Biochemist: The target is coronamic acid synthetase from Pseudomonadota, possibly just one domain of it.

Target sequence: MTEQVFRSIDHVAYATRDAARAAAFYEALGFEKIVDAQPIEAFGVHITKLRSPVGEIVELVEPFRDNSVVSRLLLDVEACLYHVAFRVDDMTLAGQALRAQGALTITEPMDIPYPATPAHRTMKASHMYHPSIGLFEITG

Starting antibody Fv, numbered sequentially along each chain: VH: QVQLQESGPGLVKPSQTLSLTCTVSGYFNNIFFFWNWIRQHPGKGLEWIGYIRYRGTTNYNPSLKSRVTISRDTSKNQFSLKLSSVTAADTAVYYCARQIFIFWYWGQGTLVTVSS VL: DVVMTQSPLSLPVTLGQPASISCRSSQSFLDKNGSNSAEWFQQRPGQSPRLLIYGSSSLASGVPDRFSGSGSGTDFTLKISRVEAEDVGVYYCYQFLGRLATFGQGTKLEIK

Here is the predicted structure of the unmutated complex.
Amino acid sequence: MTEQVFRSIDHVAYATRDAARAAAFYEALGFEKIVDAQPIEAFGVHITKLRSPVGEIVELVEPFRDNSVVSRLLLDVEACLYHVAFRVDDMTLAGQALRAQGALTITEPMDIPYPATPAHRTMKASHMYHPSIGLFEITG
Amino acid sequence: QVQLQESGPGLVKPSQTLSLTCTVSGYFNNIFFFWNWIRQHPGKGLEWIGYIRYRGTTNYNPSLKSRVTISRDTSKNQFSLKLSSVTAADTAVYYCARQIFIFWYWGQGTLVTVSS
Amino acid sequence: DVVMTQSPLSLPVTLGQPASISCRSSQSFLDKNGSNSAEWFQQRPGQSPRLLIYGSSSLASGVPDRFSGSGSGTDFTLKISRVEAEDVGVYYCYQFLGRLATFGQGTKLEIK
Repeated sequence: MTEQVFRSIDHVAYATRDAARAAAFYEALGFEKIVDAQPIEAFGVHITKLRSPVGEIVELVEPFRDNSVVSRLLLDVEACLYHVAFRVDDMTLAGQALRAQGALTITEPMDIPYPATPAHRTMKASHMYHPSIGLFEITG
Repeated sequence: QVQLQESGPGLVKPSQTLSLTCTVSGYFNNIFFFWNWIRQHPGKGLEWIGYIRYRGTTNYNPSLKSRVTISRDTSKNQFSLKLSSVTAADTAVYYCARQIFIFWYWGQGTLVTVSS
Repeated sequence: DVVMTQSPLSLPVTLGQPASISCRSSQSFLDKNGSNSAEWFQQRPGQSPRLLIYGSSSLASGVPDRFSGSGSGTDFTLKISRVEAEDVGVYYCYQFLGRLATFGQGTKLEIK
């Protein structure tokens, strides 16, 4: 039996040089901003999240310094797809299971503070990489 | 598992072109990967030479730019360094390295000596 | 071009004692962007470098918590709370800004 590691897709993330403009595009299409420019100092980025009318989440990742984690992705483009994030039940156990399947941990789990969101609780996130699917994130 | 292996002549004469190749098991040509060359002079520290990325875009250390070419052959899972007009000052251990985000994977390094 | 200047360049330390390495970037902050970060690499004797600290203060995967980093403006510090024998090697600060990367000169840490 295969243990199920991913519970759901939490969000799709884009890197962008201008999250306010990107957010305005999504808002004009009926998306609701649920996290607004939350700084993640370790990564040098602001996170904006928008929820579609049917509940799907788009995340916009905007650098606030020249050497953020997404600055290399944005050298020659205004925006690009960055990662898909998957919800997991236990970050440690999920990380172990994914590494056993050949994934690499890129960043160790870290707390992501979301002040005034519907979840209104600390979530952990970890960037991972697998040769078959590229960069992804787990959150739980 | 990813492995990077530098190859090329260990001895190069002054005024010639130094040429090295990095062979990569599991080479991935996508927007996330930066393929770097770095060198380390005897008794000195690391010096970044340059990188090549998705679609062949390169950037080089300004102090070396006039003499450096980095290229790739994706069909062979390789990227290469050429450094022209070498002198004894170019004697160093040369590393290739893969960078994705903050994750680095370095080759073992190869010594290149520039001598008559 | 950015220059990264480390101090000291040679650092003899007694086992079990703390160590501290400073790094200064020549970059200037001219915009609304915050202070840029630095990375730290460790190179043990006979080995390739490895990433130690990213974002000025975050530990890379597998790095023990006796290592710490901090930064303010253009000044960055790497600390080891208790030096162990395996910490012998050369430490480099690093920045990637714009399209260019720069290493500091390196600090050679030795056990005295």

Structural biologist: All the structures and binding effects we discuss are computed, not measured.

Biochemist: What happens with light Phe96 to Tyr?

Structural biologist: Predicted binding is unchanged, so the parent sequence stays. This CDR-L3 ring still rests against target Arg72, and the tyrosine adds hydrogen bonds with target Asn67 and Ser68, to no evident benefit.

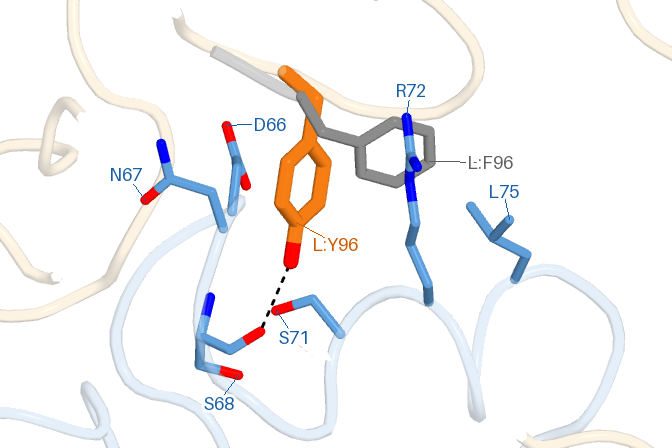
Light Phe96 to Tyr near target Asn67, Ser68 and Arg72, with the old side chain gray, the new one orange and target residues blue. Only one of the repeated predictions is pictured each time, with dashes for its possible hydrogen bonds; the discussion ignores those that don't recur across predictions.

Biochemist: What about heavy Phe101 to Tyr with light Asn36 to Gly?

Structural biologist: The modelled interface deteriorates, and neither is kept. In CDR-H3, Phe101 touches target Val69, Ile106, Thr107 and His127. Tyrosine retains only Val69 of these, turning toward Leu73, Tyr82 and Leu135. In CDR-L1, glycine loses the asparagine's hydrogen bond to the target Asp66 backbone. Either substitution could be responsible.

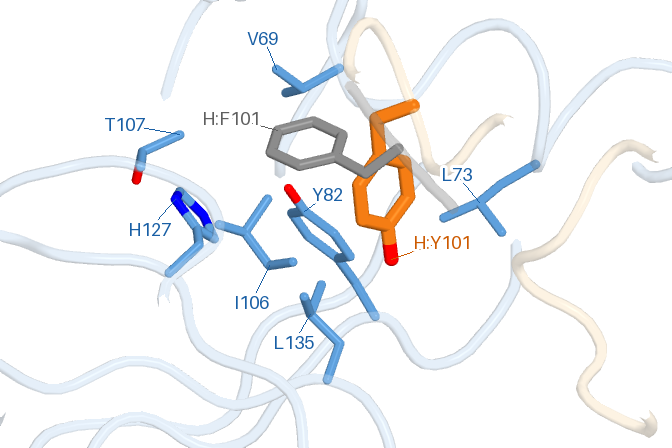
Heavy Phe101 to Tyr among target Val69, Leu73, Tyr82, Ile106 and His127.

Biochemist: And heavy Phe34 to Trp?

Structural biologist: Expected affinity is about the same, and we keep phenylalanine. Both rings lie against target Arg72 and Leu75, so this CDR-H1 site seems to have room for extra bulk without rewarding it.

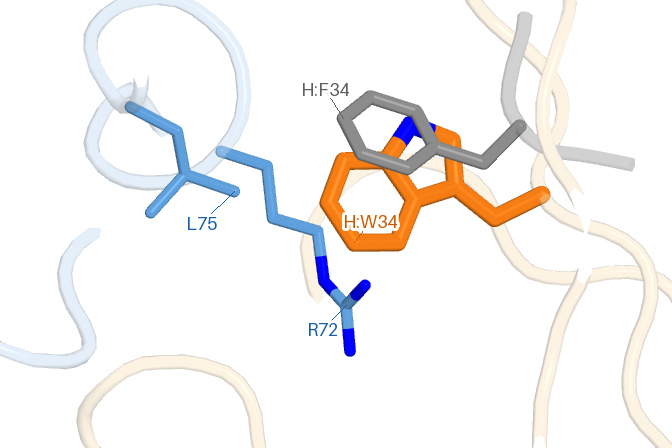
Heavy Phe34 to Trp beside target Arg72 and Leu75.

Biochemist: Suppose we combine heavy Gln99 to Asn and heavy Phe101 to Val?

Structural biologist: That is predicted to diminish binding, so the parent sequence stands. Residue 99 has little target contact either way, but the antibody shifts. Valine sits by target Ala42, Phe43, Ser68 and Val69, while heavy Phe32, Phe33 and Phe34 lose their respective contacts with target Leu73, Tyr129 and Leu75. Shortening two CDR-H3 side chains may unseat the neighbouring loop too.

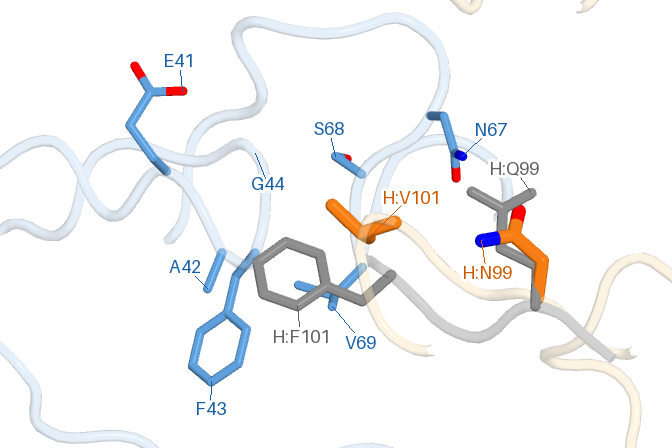
Heavy Phe101 to Val and Gln99 to Asn near target Ala42, Phe43, Ser68 and Val69, with the old binder laid onto the new pose.

Biochemist: How does heavy Phe101 to Val fare with light Gly98 to Asn?

Structural biologist: Predicted binding is reduced, and the mutant is dropped. Of phenylalanine's four target partners, valine keeps just Val69. The asparagine gains a backbone hydrogen bond with target Asp66. Valine may be too short here, though it is never tested alone.

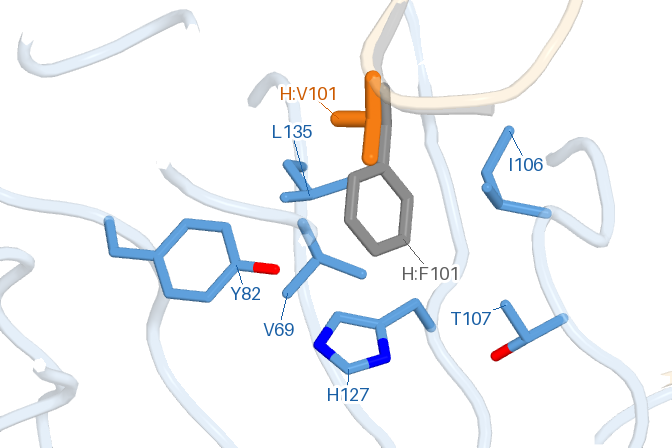
Heavy Phe101 to Val among target Val69, Ile106, Thr107 and His127.

Biochemist: What comes of heavy Gln99 to Tyr plus light Asn36 to His?

Structural biologist: This pair is expected to reduce affinity sharply and is discarded. Originally, Gln99 only grazes target Arg72, while Asn36 engages target Asp66 and Asn67. Both become rings, which might crowd the interface, but the mutant cannot be placed reliably, so its contacts offer no explanation.

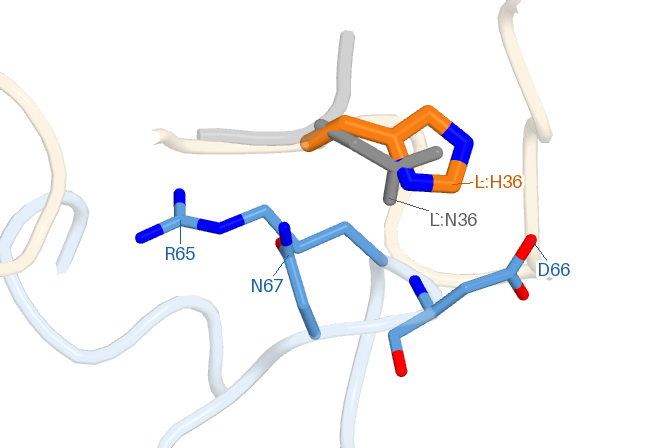
Light Asn36 to His near target Arg65, Asp66 and Asn67, with the mutant laid onto the earlier design's pose.

Biochemist: And heavy Thr57 to Ser?

Structural biologist: The modelled interface is no better or worse, so threonine remains. Both short side chains scarcely reach target Asp76 from CDR-H2, and the missing methyl group appears to matter little.

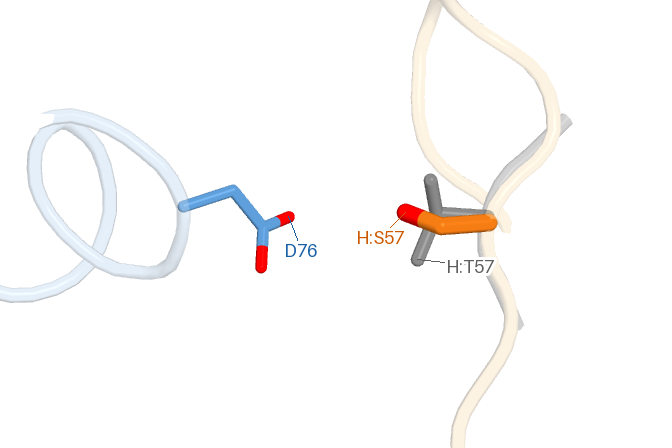
Heavy Thr57 to Ser near target Asp76.

Biochemist: What about light Ser35 to Gly together with light Ser61 to Ala?

Structural biologist: Predicted binding holds level, and both serines stay. Residue 35 only brushes target Arg65 in either form. Alanine in CDR-L2 still touches target Glu108 but cannot make the serine's hydrogen bond, and heavy Arg53 loses its salt bridge to target Asp76. Neither link looks essential here.

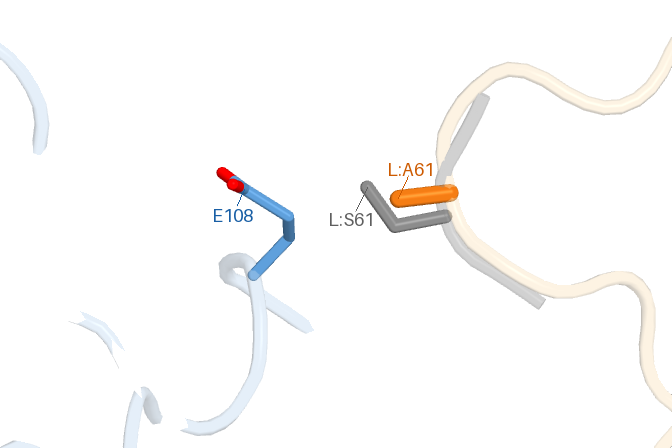
Light Ser61 to Ala beside target Glu108, with the old binder laid onto the new pose.

Biochemist: How does heavy Phe101 to Gln do?

Structural biologist: The modelled interface improves, and this becomes the parent sequence. Glutamine gives up target Ile106 and Thr107, keeps Val69, and hydrogen-bonds to Tyr82 and His127, while its backbone bonds to Arg72. Heavy Phe32 also gains contact with target Tyr129 and Gly134. The likely lesson is that this largely hydrophobic site holds polar groups that a flexible amide can satisfy and a phenyl ring cannot.

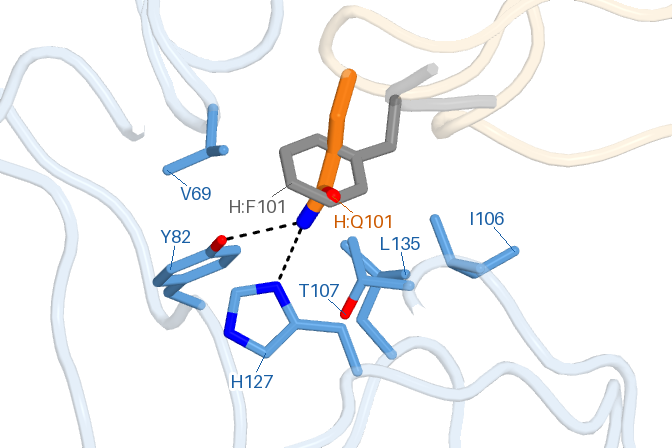
Heavy Phe101 to Gln among target Val69, Tyr82, Ile106 and His127.

Biochemist: What follows from heavy Tyr27 to Gly with heavy Ile100 to Thr?

Structural biologist: Predicted binding is greatly reduced, so neither goes forward. In the parent sequence, Tyr27 of CDR-H1 covers target Leu104, Tyr129 and Pro131 and hydrogen-bonds to the Gly102 backbone, while Ile100 meets target Ile106 and Leu135. The mutant has no dependable placement. Removing so much hydrophobic surface is a plausible cause, but I cannot divide the blame.

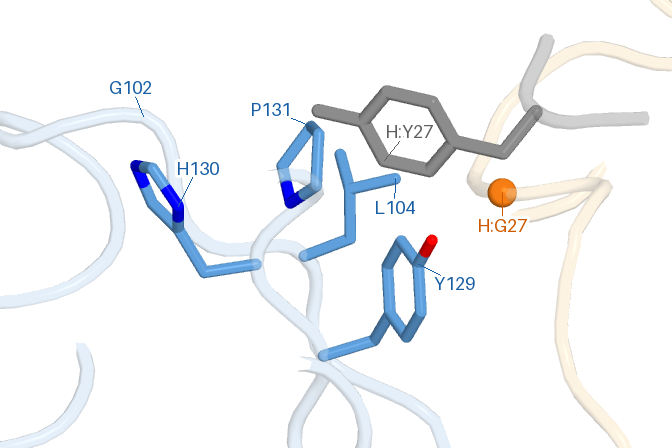
Heavy Tyr27 to Gly near target Gly102, Leu104, Tyr129 and Pro131.

Biochemist: And heavy Tyr27 to Phe with heavy Phe34 to Ile?

Structural biologist: Expected affinity hardly moves, and the parent sequence is retained. Phe27 loses the hydrogen bond to target Gly102 but keeps all three ring contacts, suggesting that the ring matters more than the hydroxyl. Ile34 holds on to target Arg72 while letting go of Leu75.

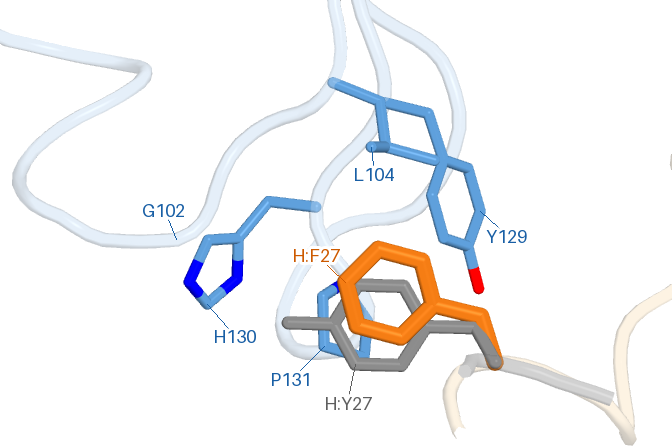
Heavy Tyr27 to Phe beside target Gly102, Leu104, Tyr129 and Pro131.

Biochemist: What does heavy Gln101 to Ile do?

Structural biologist: It is predicted to diminish binding severely, so glutamine stays. Isoleucine nestles among target Val69, Ile106, His127 and Leu135, but the hydrogen bonds to Tyr82, His127 and Arg72 disappear. With only one substitution involved, this supports the inference that hydrophobic contact cannot replace polar pairing here.

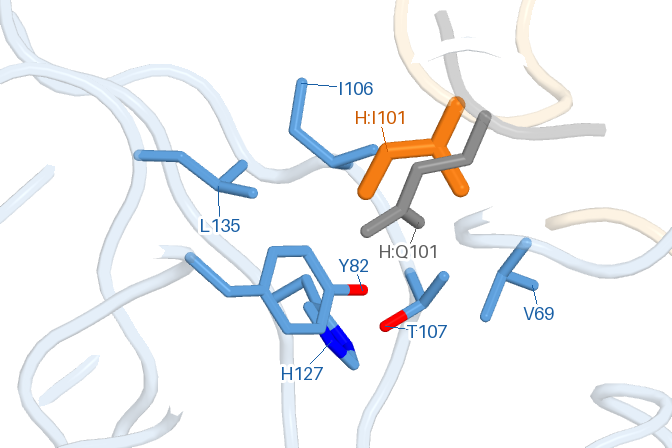
Heavy Gln101 to Ile among target Val69, Tyr82, Ile106, His127 and Leu135.

Biochemist: How about heavy Phe32 to Thr?

Structural biologist: The modelled interface deteriorates, and the substitution is left behind. Phenylalanine spans target Leu73, Tyr129, Gly134 and Leu135, whereas threonine reaches only the leucines. Heavy Tyr27 and Asn30 also lose hydrogen bonds to target Gly102 and Tyr129, respectively, so the large ring probably helps seat CDR-H1.

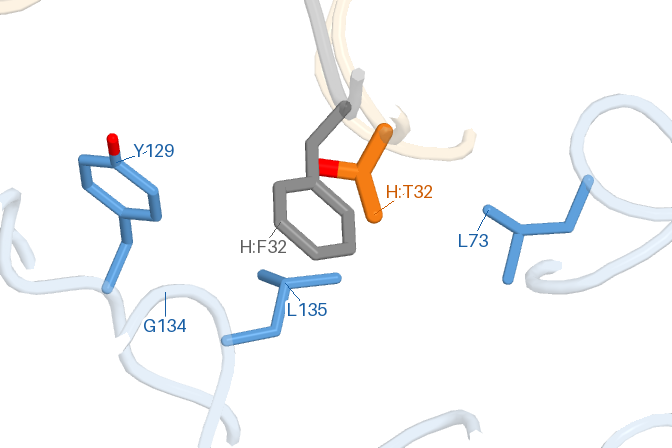
Heavy Phe32 to Thr among target Leu73, Tyr129, Gly134 and Leu135.

Biochemist: And heavy Ile100 to Met?

Structural biologist: That is expected to reduce affinity steeply, and isoleucine is kept. Methionine leaves target Ile106 and Leu135 for Tyr129, and heavy Tyr27 loses its hold on target Gly102, Leu104 and Tyr129. Both side chains are hydrophobic, so shape seems decisive: the longer, unbranched one may displace the neighbouring tyrosine.

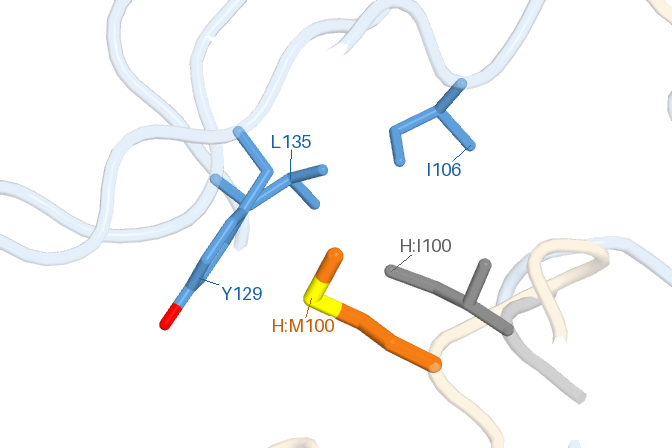
Heavy Ile100 to Met near target Ile106, Tyr129 and Leu135.

Biochemist: What is the effect of light Asn36 to Gln?

Structural biologist: Predicted binding is improved, making this the new parent sequence. Since the arrival of heavy Gln101, Asn36 has had no consistent target partner. Glutamine lies against target Arg65 and Asp66 and hydrogen-bonds to both the backbone and side chain of Asp66. One extra methylene apparently brings the amide within reach.

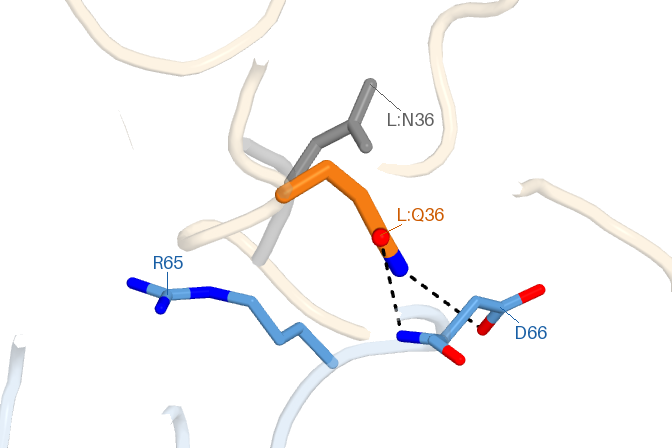
Light Asn36 to Gln beside target Arg65 and Asp66.

Biochemist: What about heavy Thr57 to Lys with heavy Gln101 to Glu?

Structural biologist: The combination is predicted to boost binding, and both are carried forward. Lysine forms a salt bridge with target Asp76, which threonine hardly reached. Heavy Arg53 pairs with Asp76 too, though it loses a hydrogen bond to the target Arg72 backbone. Glutamate preserves the hydrogen bonds to target Tyr82, His127 and Arg72 and adds contact with His127 and Leu135. Both make chemical sense, but their contributions cannot be separated.

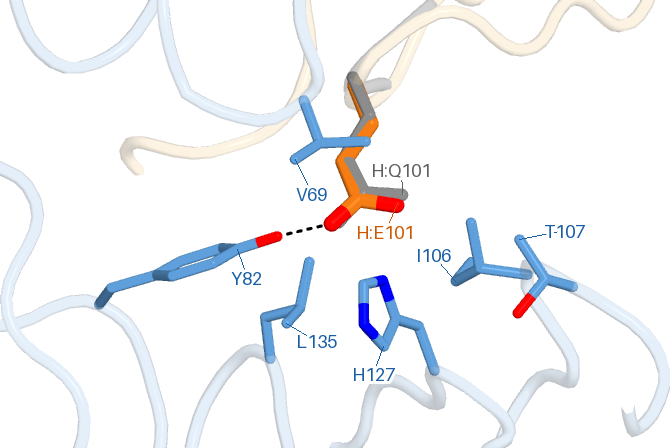
Heavy Gln101 to Glu among target Val69, Tyr82, His127 and Leu135.

Biochemist: Which design is best overall?

Structural biologist: That one, carrying heavy Thr57 to Lys, heavy Phe101 to Glu and light Asn36 to Gln. Its interface is confidently modelled, and its predicted binding is far better than at the start.

Final sequence: VH: QVQLQESGPGLVKPSQTLSLTCTVSGYFNNIFFFWNWIRQHPGKGLEWIGYIRYRGKTNYNPSLKSRVTISRDTSKNQFSLKLSSVTAADTAVYYCARQIEIFWYWGQGTLVTVSS VL: DVVMTQSPLSLPVTLGQPASISCRSSQSFLDKNGSQSAEWFQQRPGQSPRLLIYGSSSLASGVPDRFSGSGSGTDFTLKISRVEAEDVGVYYCYQFLGRLATFGQGTKLEIK

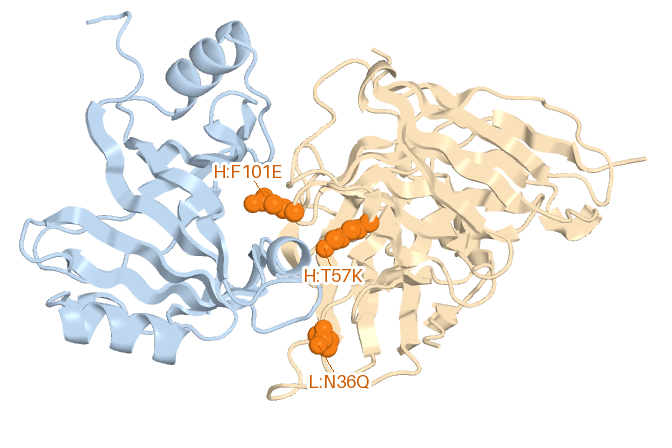
The whole final complex, with the target pale blue, the binder pale orange and side chains that differ from the start as orange spheres.

Biochemist: So what does this target want from a binder?

Structural biologist: The predictions favor a hydrophobic surface with well-placed polar groups. Heavy 101 does best with glutamine or glutamate, hydrogen-bonding to target Tyr82 and His127. Around it, they favor isoleucine at heavy 100 against target Ile106 and Leu135, phenylalanine at heavy 32 across target Leu73 and Tyr129, and probably an aromatic ring at heavy 27 over target Leu104 and Pro131.

At the polar edge, they favor glutamine at light 36 to reach target Asp66. In the best model, heavy Arg53, heavy Lys57 and light Arg99 offer positive charge to target Asp76, although the lysine's own benefit is unproven. Heavy 34 tolerates other large hydrophobic residues, and light 96 accepts either phenylalanine or tyrosine.

The predictions argue against isoleucine, and probably valine, at heavy 101, methionine at heavy 100, and shrinking heavy 32 to threonine. They also disfavor stripping down heavy 27 and 100 together, or putting rings at both heavy 99 and light 36.